Nanobody edits against the phosphatase KdsC

The starting design was a nanobody (VHH) modelled against 3-deoxy-D-manno-octulosonate 8-phosphate phosphatase, KdsC, from Succinivibrionaceae. It sat on a helix end and the neighbouring loops and strands, mainly through CDR2 and CDR3. All structures and outcomes here were computed, not measured.

Target sequence: MMEKIDTCYGPIDAAIFEKLKNIELIIFDVDGTLTDAGVYLDAKDGEYKKFNTKDGLGIMNLLKSGLKAAVITGRTSPLTVRRMKEVHIDYILQGQLDKGPALDKLCNDFNLTPDKIAVIGDDLNDLPLFQRVGFSACPKDAHSYIQKIASIVLHRDGGHGAGRELCDLLMMAHGLLNTDGGPK

Starting nanobody: QVQLVESGGGLVQAGGSLRLSCAASESIFSFAAMGWFRQAPGPEREFVATITTRIGKTYYRNSVKGRFTISRDNAKNTVYLQMNNMKPEDTAVYYCAAKEYSYSFRASSFDYWGQGTQVTVSS

Folding the sequences together gives this model.
Amino acid sequence: MMEKIDTCYGPIDAAIFEKLKNIELIIFDVDGTLTDAGVYLDAKDGEYKKFNTKDGLGIMNLLKSGLKAAVITGRTSPLTVRRMKEVHIDYILQGQLDKGPALDKLCNDFNLTPDKIAVIGDDLNDLPLFQRVGFSACPKDAHSYIQKIASIVLHRDGGHGAGRELCDLLMMAHGLLNTDGGPK
Amino acid sequence: QVQLVESGGGLVQAGGSLRLSCAASESIFSFAAMGWFRQAPGPEREFVATITTRIGKTYYRNSVKGRFTISRDNAKNTVYLQMNNMKPEDTAVYYCAAKEYSYSFRASSFDYWGQGTQVTVSS
């Protein structure tokens, strides 16, 4: 119990903000988190991904502020590399069937312990991260089990601003963004 | 055009101290991070220390932890490296660097560089 802080995303427990103050890096899943989990194919060899510009601005603002971001994803796609370059995430681990070893590599490369790390993910393949990081978040439309165990269930869906929402909340917790979402 | 100007290099005896300064031509809040790299004879610039300009979090190469301190003065748009208990192996050209987005400590991820200042530690 239970002071709440009013934010542009609604009231949020102050205890969540205390946890977020300790966080220095967000790990993003891609499919179902930065996308709506759609698989878009054509009758030839065309493959497409739909990313969200609100997430992109949130990530860029986060990185500009001095906080860090990375991607750990099970799939391998040049579309993911292209999009992450556009938003300035240069640490990308693709093809990670087991995300546990990927977290070990990330912690070593950033010289961070898991308690300084947040993850946003939407499905059971994110469990190895959720079980170890200092803070876990999921989109509103995430798998029901992930919703049950996450530190927060976000108000936005995957590919529809969930990534932006976590970026904003982390920046608010660090005093880098006003809780109404406006710039400081 | 962003400019970074180092000062404070020179000759110091082992065990001595030196303070490097890096003045930026614009607000250091234009950058996610600023820091110091060094190059002894050899092909690569070695990470020494960084500071996130808005948050103030500091990161150090393990071999300098406890001896070197990075700090900032926002009003002067300046970042400092206080180097204490210096050793001959600290001899190098020290470079100030800045990056627009904070995602790694690799030299290749830094966008802006100073001209370098020589630091020599005599035994």

Numbering runs sequentially along each chain, not by an antibody scheme. In CDR1, Ser30 and Ala32 met target Lys64. In CDR2, Thr52 and Ile55 lay against target Gly66, while Lys57 and Tyr59 reached target Glu24. In CDR3, Glu100 paired with target Lys64, Tyr101 lay along the helix, Ser102 hydrogen-bonded to the target backbone, Tyr103 touched target Asp90, and Phe105 rested on target Lys68 and Phe110. Each trial edited the baseline, the best nanobody so far.

In terms of predicted binding, the first trial, Ile55→Thr, was a large step backward. Ile55 had packed against target Gly66, Leu67 and Leu176, and the variant could not be placed with confidence. Threonine keeps the branched shape but is smaller and polar, so it probably covered those leucines poorly.

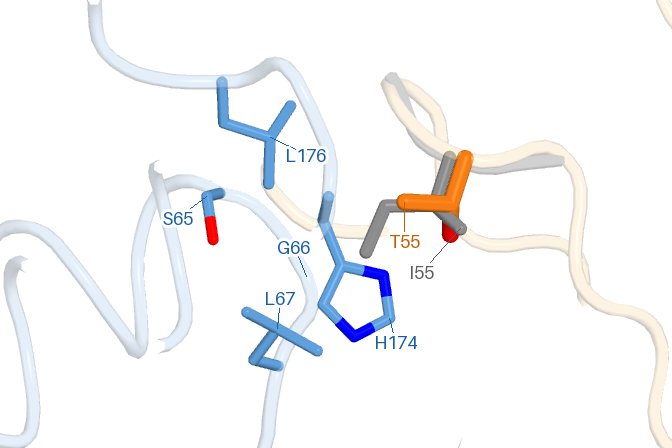
Ile55→Thr overlaid on the baseline pose near target Gly66, Leu67 and Leu176, with the old side chain gray, the new one orange and target residues blue. Each close-up shows one of several predicted models, with close polar atoms joined by dashes; some don't hold up in repeat predictions, and the text doesn't count them.

Arg54→Asp in CDR2 greatly weakened predicted binding and left no reliable pose. Arg54 had only grazed target Lys64, Ser65 and Leu176, so its contacts did not explain a loss this large.

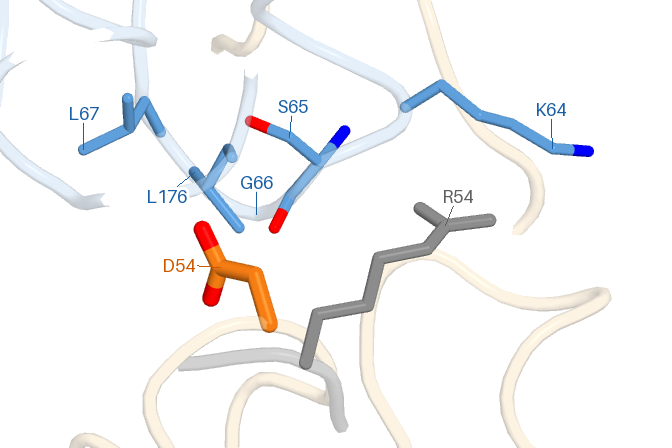
Arg54→Asp overlaid on the baseline pose near target Lys64, Ser65 and Leu176.

With Ile55→Gln, the modelled hold on the target became far looser, and the pose was uncertain. Glutamine has the length to reach target Leu67 and Leu176, but its amide would gain little from hydrocarbon neighbours.

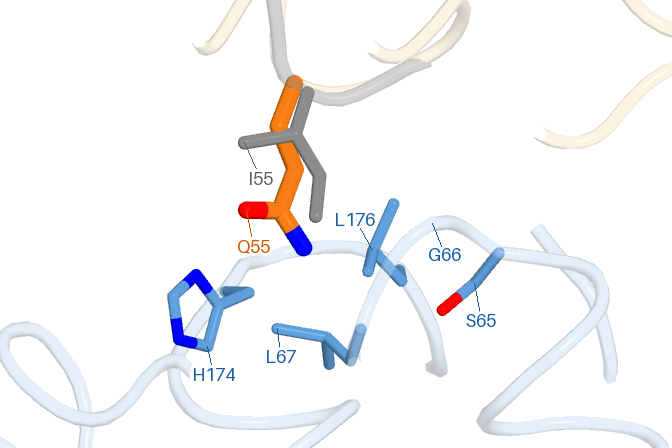
Ile55→Gln overlaid on the baseline pose near target Gly66, Leu67 and Leu176.

According to the prediction, the Arg54→Trp variant bound far worse than the baseline, with no dependable pose. A small acid and a large aromatic had now both fared badly here. Arginine's flexible, charged side chain may have mattered in ways its light contact with target Lys64, Ser65 and Leu176 did not show.

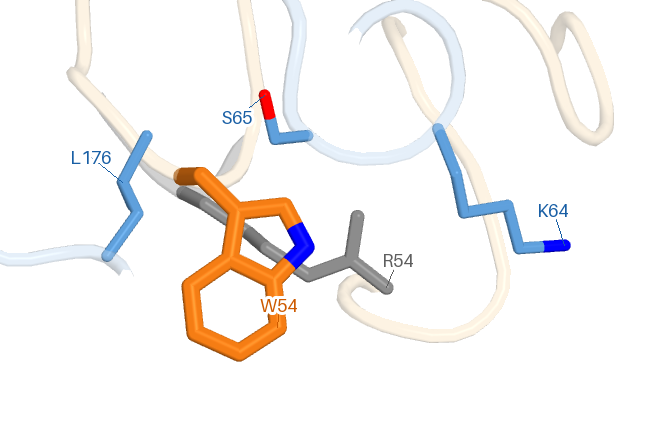
Arg54→Trp overlaid on the baseline pose near target Lys64, Ser65 and Leu176.

The computed outcome of Ile55→Asn was a large loss of binding, again without a settled pose. Polar side chains of differing shapes had all cost heavily, suggesting that the patch at target Leu67 and Leu176 needed a hydrophobic partner.

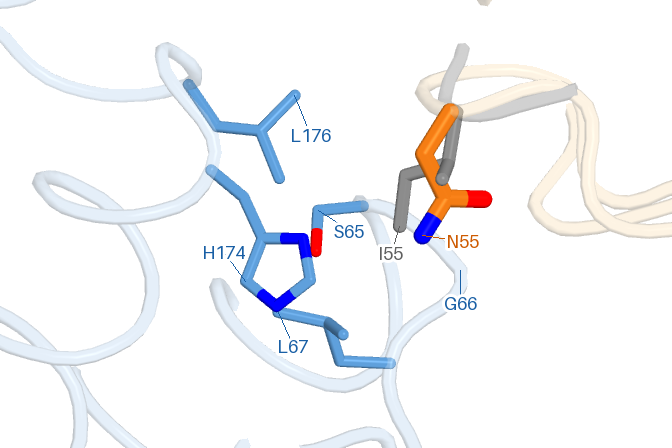
Ile55→Asn overlaid on the baseline pose near target Gly66, Leu67 and Leu176.

Arg54→Trp + Phe105→Tyr was likely a major setback. No trustworthy pose showed whether tyrosine kept phenylalanine's packing on target Lys68 and Phe110. Trp54 alone had already been very damaging, so this trial said little about Tyr105.

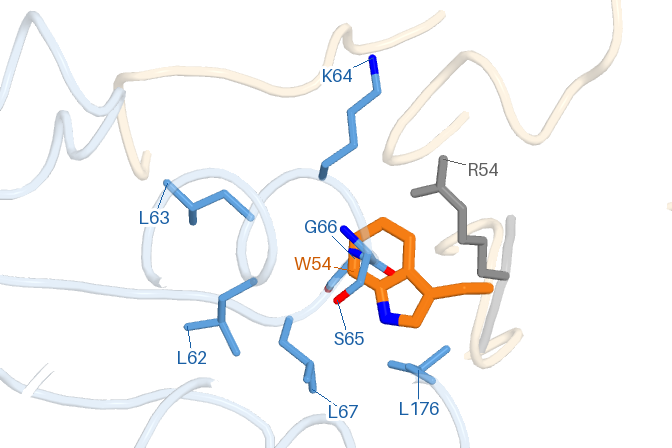
Arg54→Trp overlaid on the baseline pose near target Lys64, Ser65 and Leu176.

For predicted binding, Tyr101→Arg was a long step back. The tyrosine had packed against target Met60, Leu63, Lys64 and His88, and without it the placement became uncertain. Arginine probably lacked the broad ring surface this site favored, and it would bring positive charge near target Lys64.

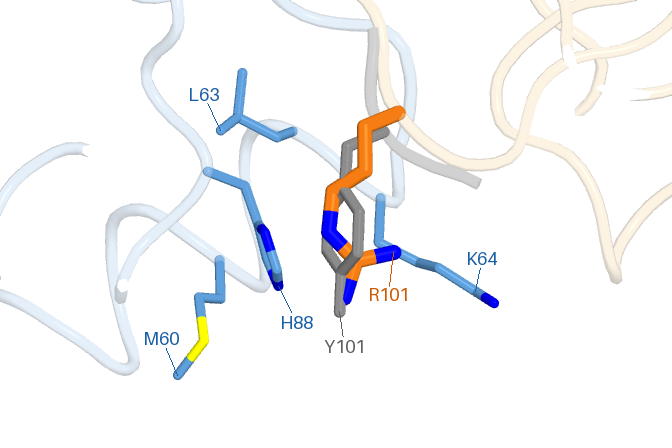
Tyr101→Arg with target Met60, Leu63, Lys64 and His88.

Tyr103→Arg greatly strengthened predicted binding and became the baseline. Tyrosine had packed only on target Asp90, whereas arginine also reached target His88. Binder Ser104 gained backbone and side-chain hydrogen bonds to target Asp90. In exchange, binder Ser30 lost its hydrogen bond to target Lys64, binder Glu100 stopped packing on that lysine, and binder Lys99 came close to the like-charged target Lys68. A positive side chain plausibly suited the acidic surroundings, though Arg103 showed no salt bridge, and the gain may have come from CDR3 settling differently.

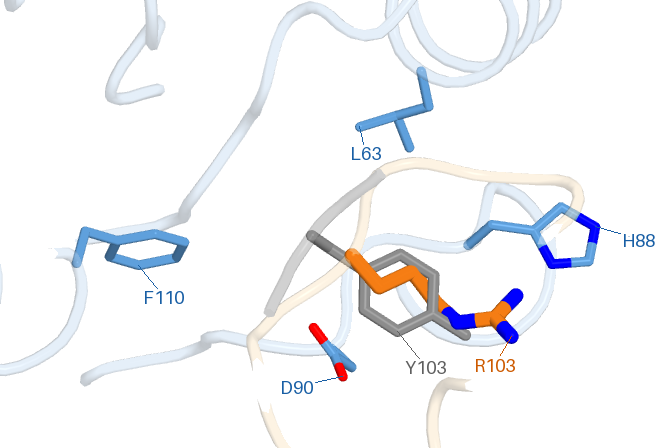
Tyr103→Arg with target Leu63, His88, Asp90 and Phe110.

Tyr101→Leu loosened the modelled hold. Leucine still packed on target Leu63, Lys64 and His88 but no longer reached Met60. Hydrophobic character seemed enough to preserve a pose, while covering the whole site appeared to take the longer aromatic side chain.

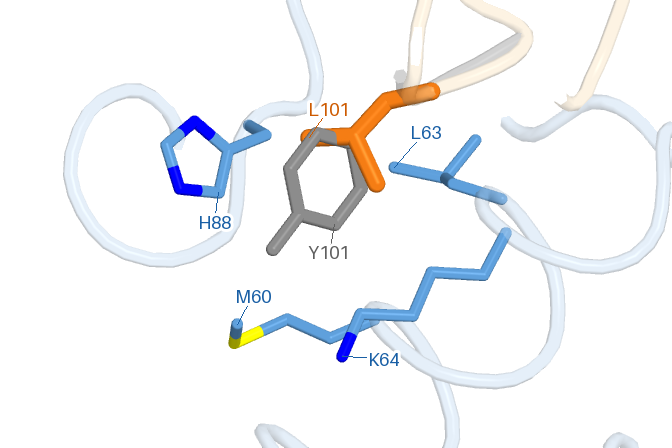
Tyr101→Leu with target Met60, Leu63, Lys64 and His88.

The Ile55→Leu + Lys57→Ile variant was predicted to bind better than the baseline, and both edits were carried forward. Leu55 kept target Leu67 and Leu176, trading Gly66 for His174. Ile57 still packed on target Glu24 but gave up lysine's salt bridge, which was evidently dispensable in this combination. Binder Arg54 now packed on target Leu176, and the backbone of binder Arg103 hydrogen-bonded to target Lys68. Leucine may have fitted the hydrophobic patch better, but neither edit was tested alone.

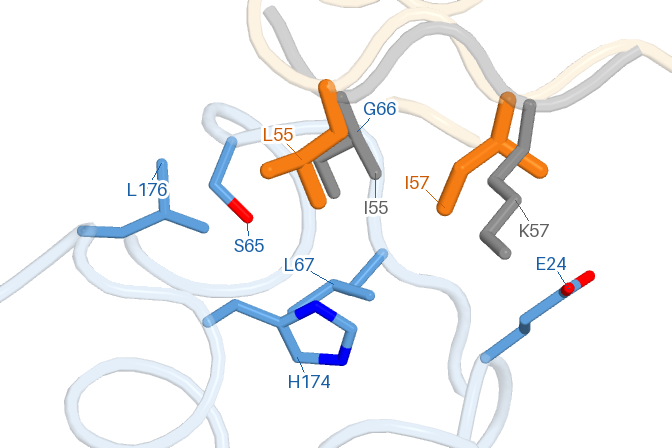
Ile55→Leu + Lys57→Ile with target Glu24, Leu67, His174 and Leu176.

The outcome of Ile57→Leu + Ser102→Thr was a loss of predicted binding. Leu57 packed on target Glu24 as isoleucine had. Thr102 kept the backbone pairing with target Leu63, but its hydroxyl bonded to that residue's backbone in place of serine's bonds to target Gly66 and Lys68. Binder Arg103 also lost its bond to target Lys68, and binder Tyr59 left target Leu112. Threonine's extra methyl may have disturbed a tight site, although Leu57 could have contributed.

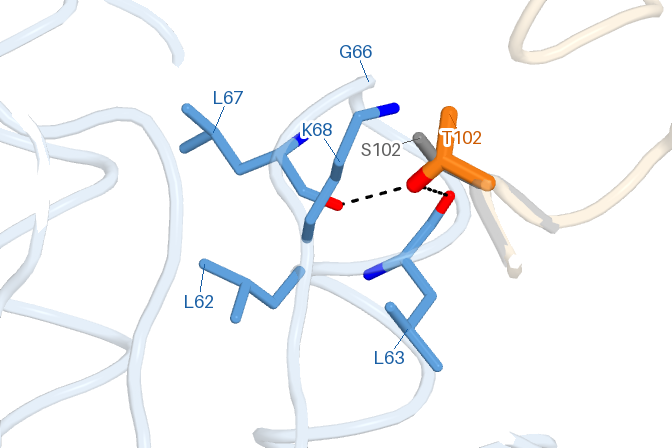
Ser102→Thr with target Leu63, Gly66, Leu67 and Lys68.

Phe105→Tyr was likely a wash, and was not kept. The ring still packed on target Lys68 and Phe110, and its new hydroxyl bonded to the backbone of Phe110. Binder Arg103 lost its backbone bond to target Lys68, perhaps cancelling any benefit.

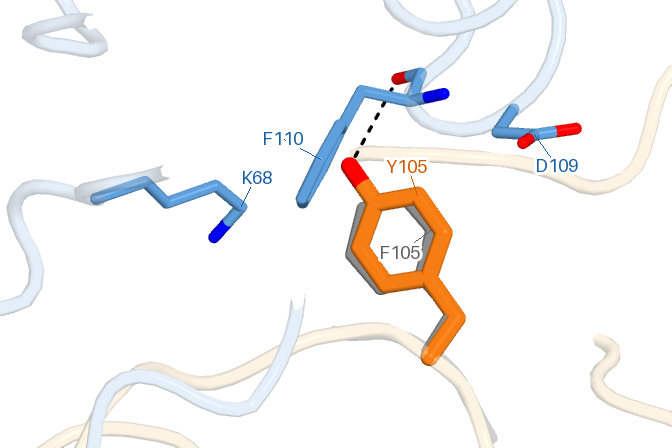
Phe105→Tyr with target Lys68, Asp109 and Phe110.

In predicted binding, Thr52→Arg + Phe105→Asn fell far behind the baseline. Arg52 still touched target Gly66 but put positive charge beside target Lys68. Asn105 only brushed that lysine and lost the packing on target Phe110. Binder Ser102 exchanged its bond to target Lys68 for one to the Leu67 backbone, and binder Arg54 left target Leu176. Repulsion and the missing ring were both plausible causes, and the trial could not separate them.

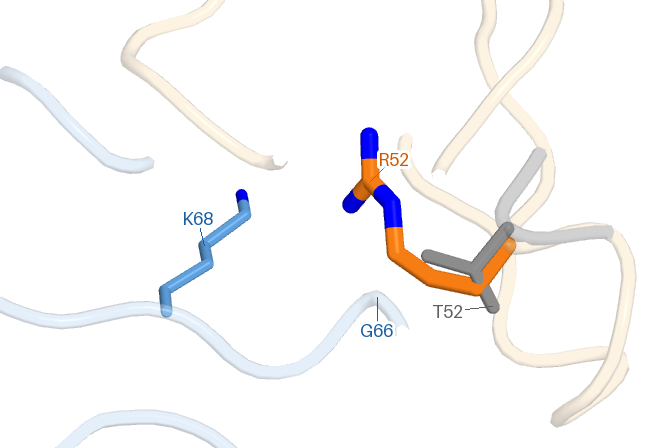
Thr52→Arg with target Gly66 and Lys68.

Leu55→Phe + Ser102→Lys sharply weakened modelled binding and gave no credible pose. Phenylalanine may have been too bulky for leucine's place against target Leu67, His174 and Leu176. Lysine would remove serine's hydroxyl from target Gly66 and Lys68 while adding a long, like-charged chain beside the latter. Either edit could have been responsible.

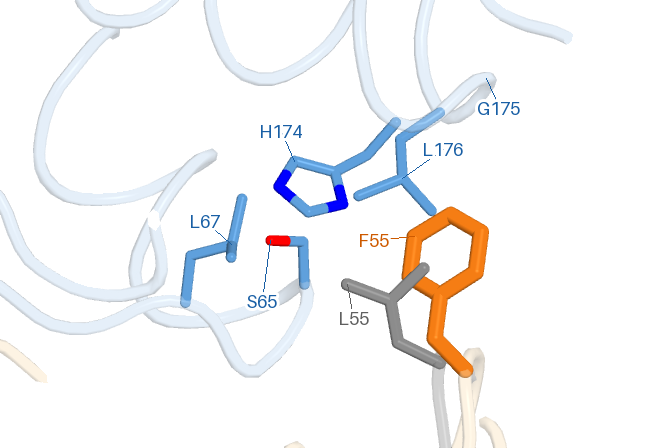
Leu55→Phe overlaid on the baseline pose near target Leu67, His174 and Leu176.

Under Tyr101→Lys + Phe105→Tyr, the predicted hold was far looser and the pose unresolved. Tyr105 alone had been neutral on this baseline, which pointed to Lys101. Like arginine, it replaced the ring lying on target Met60, Leu63, Lys64 and His88 with a flexible positive chain.

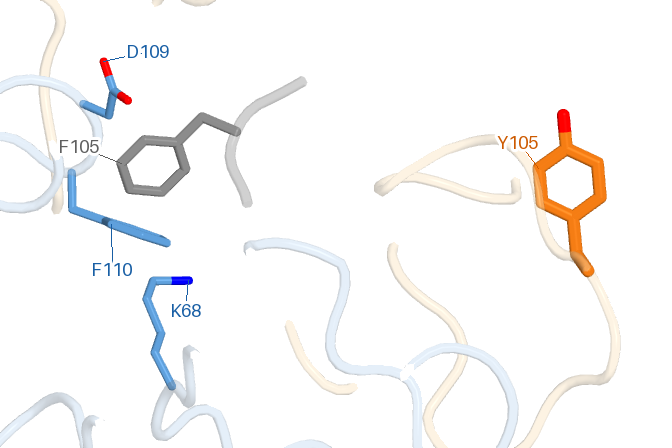
Phe105→Tyr overlaid on the baseline pose near target Lys68, Asp109 and Phe110.

According to the prediction, Tyr59→Arg + Ser109→Asn bound far worse than the baseline. Tyr59 had hydrogen-bonded to target Glu24 and packed on target Lys68 and Leu112, whereas arginine only bonded to the backbone of target Phe110. Binder Arg103 and Phe105 also lost contacts with target Lys68, and binder Tyr60 lost its backbone bond to target Asn111. Asn109 turned a glancing contact with target Asp90 into a hydrogen bond. The losses suggested position 59 as the cause, though it was not isolated.

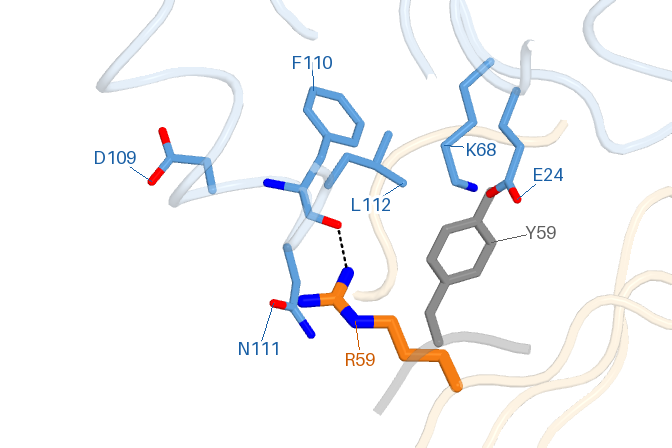
Tyr59→Arg with target Glu24, Lys68, Phe110 and Leu112.

The computed outcome of Lys99→Ala in CDR3 was a gain in binding, and the edit was kept. Lys99 had sat close to target Lys68, while alanine made no lasting target contact. Binder Ser109 gained a hydrogen bond to target Asp90, and binder Ser102 stopped packing on target Leu63. Relief of charge repulsion was the simplest explanation.

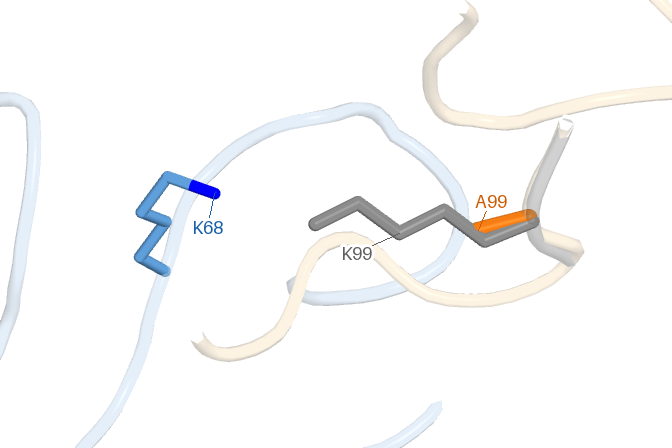
Lys99→Ala with target Lys68.

The best design overall carried Ile55→Leu + Lys57→Ile + Lys99→Ala + Tyr103→Arg. It was predicted to bind far better than the start, with a confidently modelled interface.

Final nanobody: QVQLVESGGGLVQAGGSLRLSCAASESIFSFAAMGWFRQAPGPEREFVATITTRLGITYYRNSVKGRFTISRDNAKNTVYLQMNNMKPEDTAVYYCAAAEYSRSFRASSFDYWGQGTQVTVSS

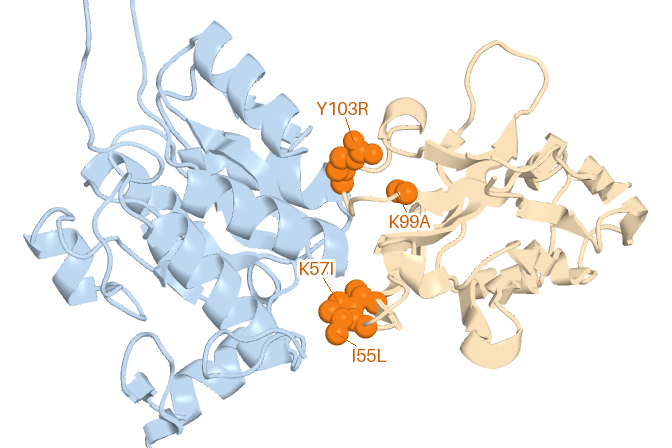
The final complex, with the target pale blue, the binder pale orange and side chains that differ from the start as orange spheres.

The predictions favored a medium-sized aliphatic side chain at binder position 55, against target Leu67, His174 and Leu176, with arginine retained at 54. They favored tyrosine at 101, spanning target Met60 to His88, and probably a small serine at 102 to bond with the target backbone. Arginine at 103 gave the largest gain, and in the final model binder Ser104, Arg106 and Ser109 all bonded to target Asp90. Around target Lys68, the better designs had tyrosine at 59, an aromatic ring at 105 and an uncharged residue at 99. Position 57 could be hydrophobic, at least alongside Leu55.

The predictions argued against polar residues at 55, aspartate or tryptophan at 54, and positive or shorter side chains at 101. Positive charge beside target Lys68 also looked worth avoiding, though only the edit at 99 tested that alone.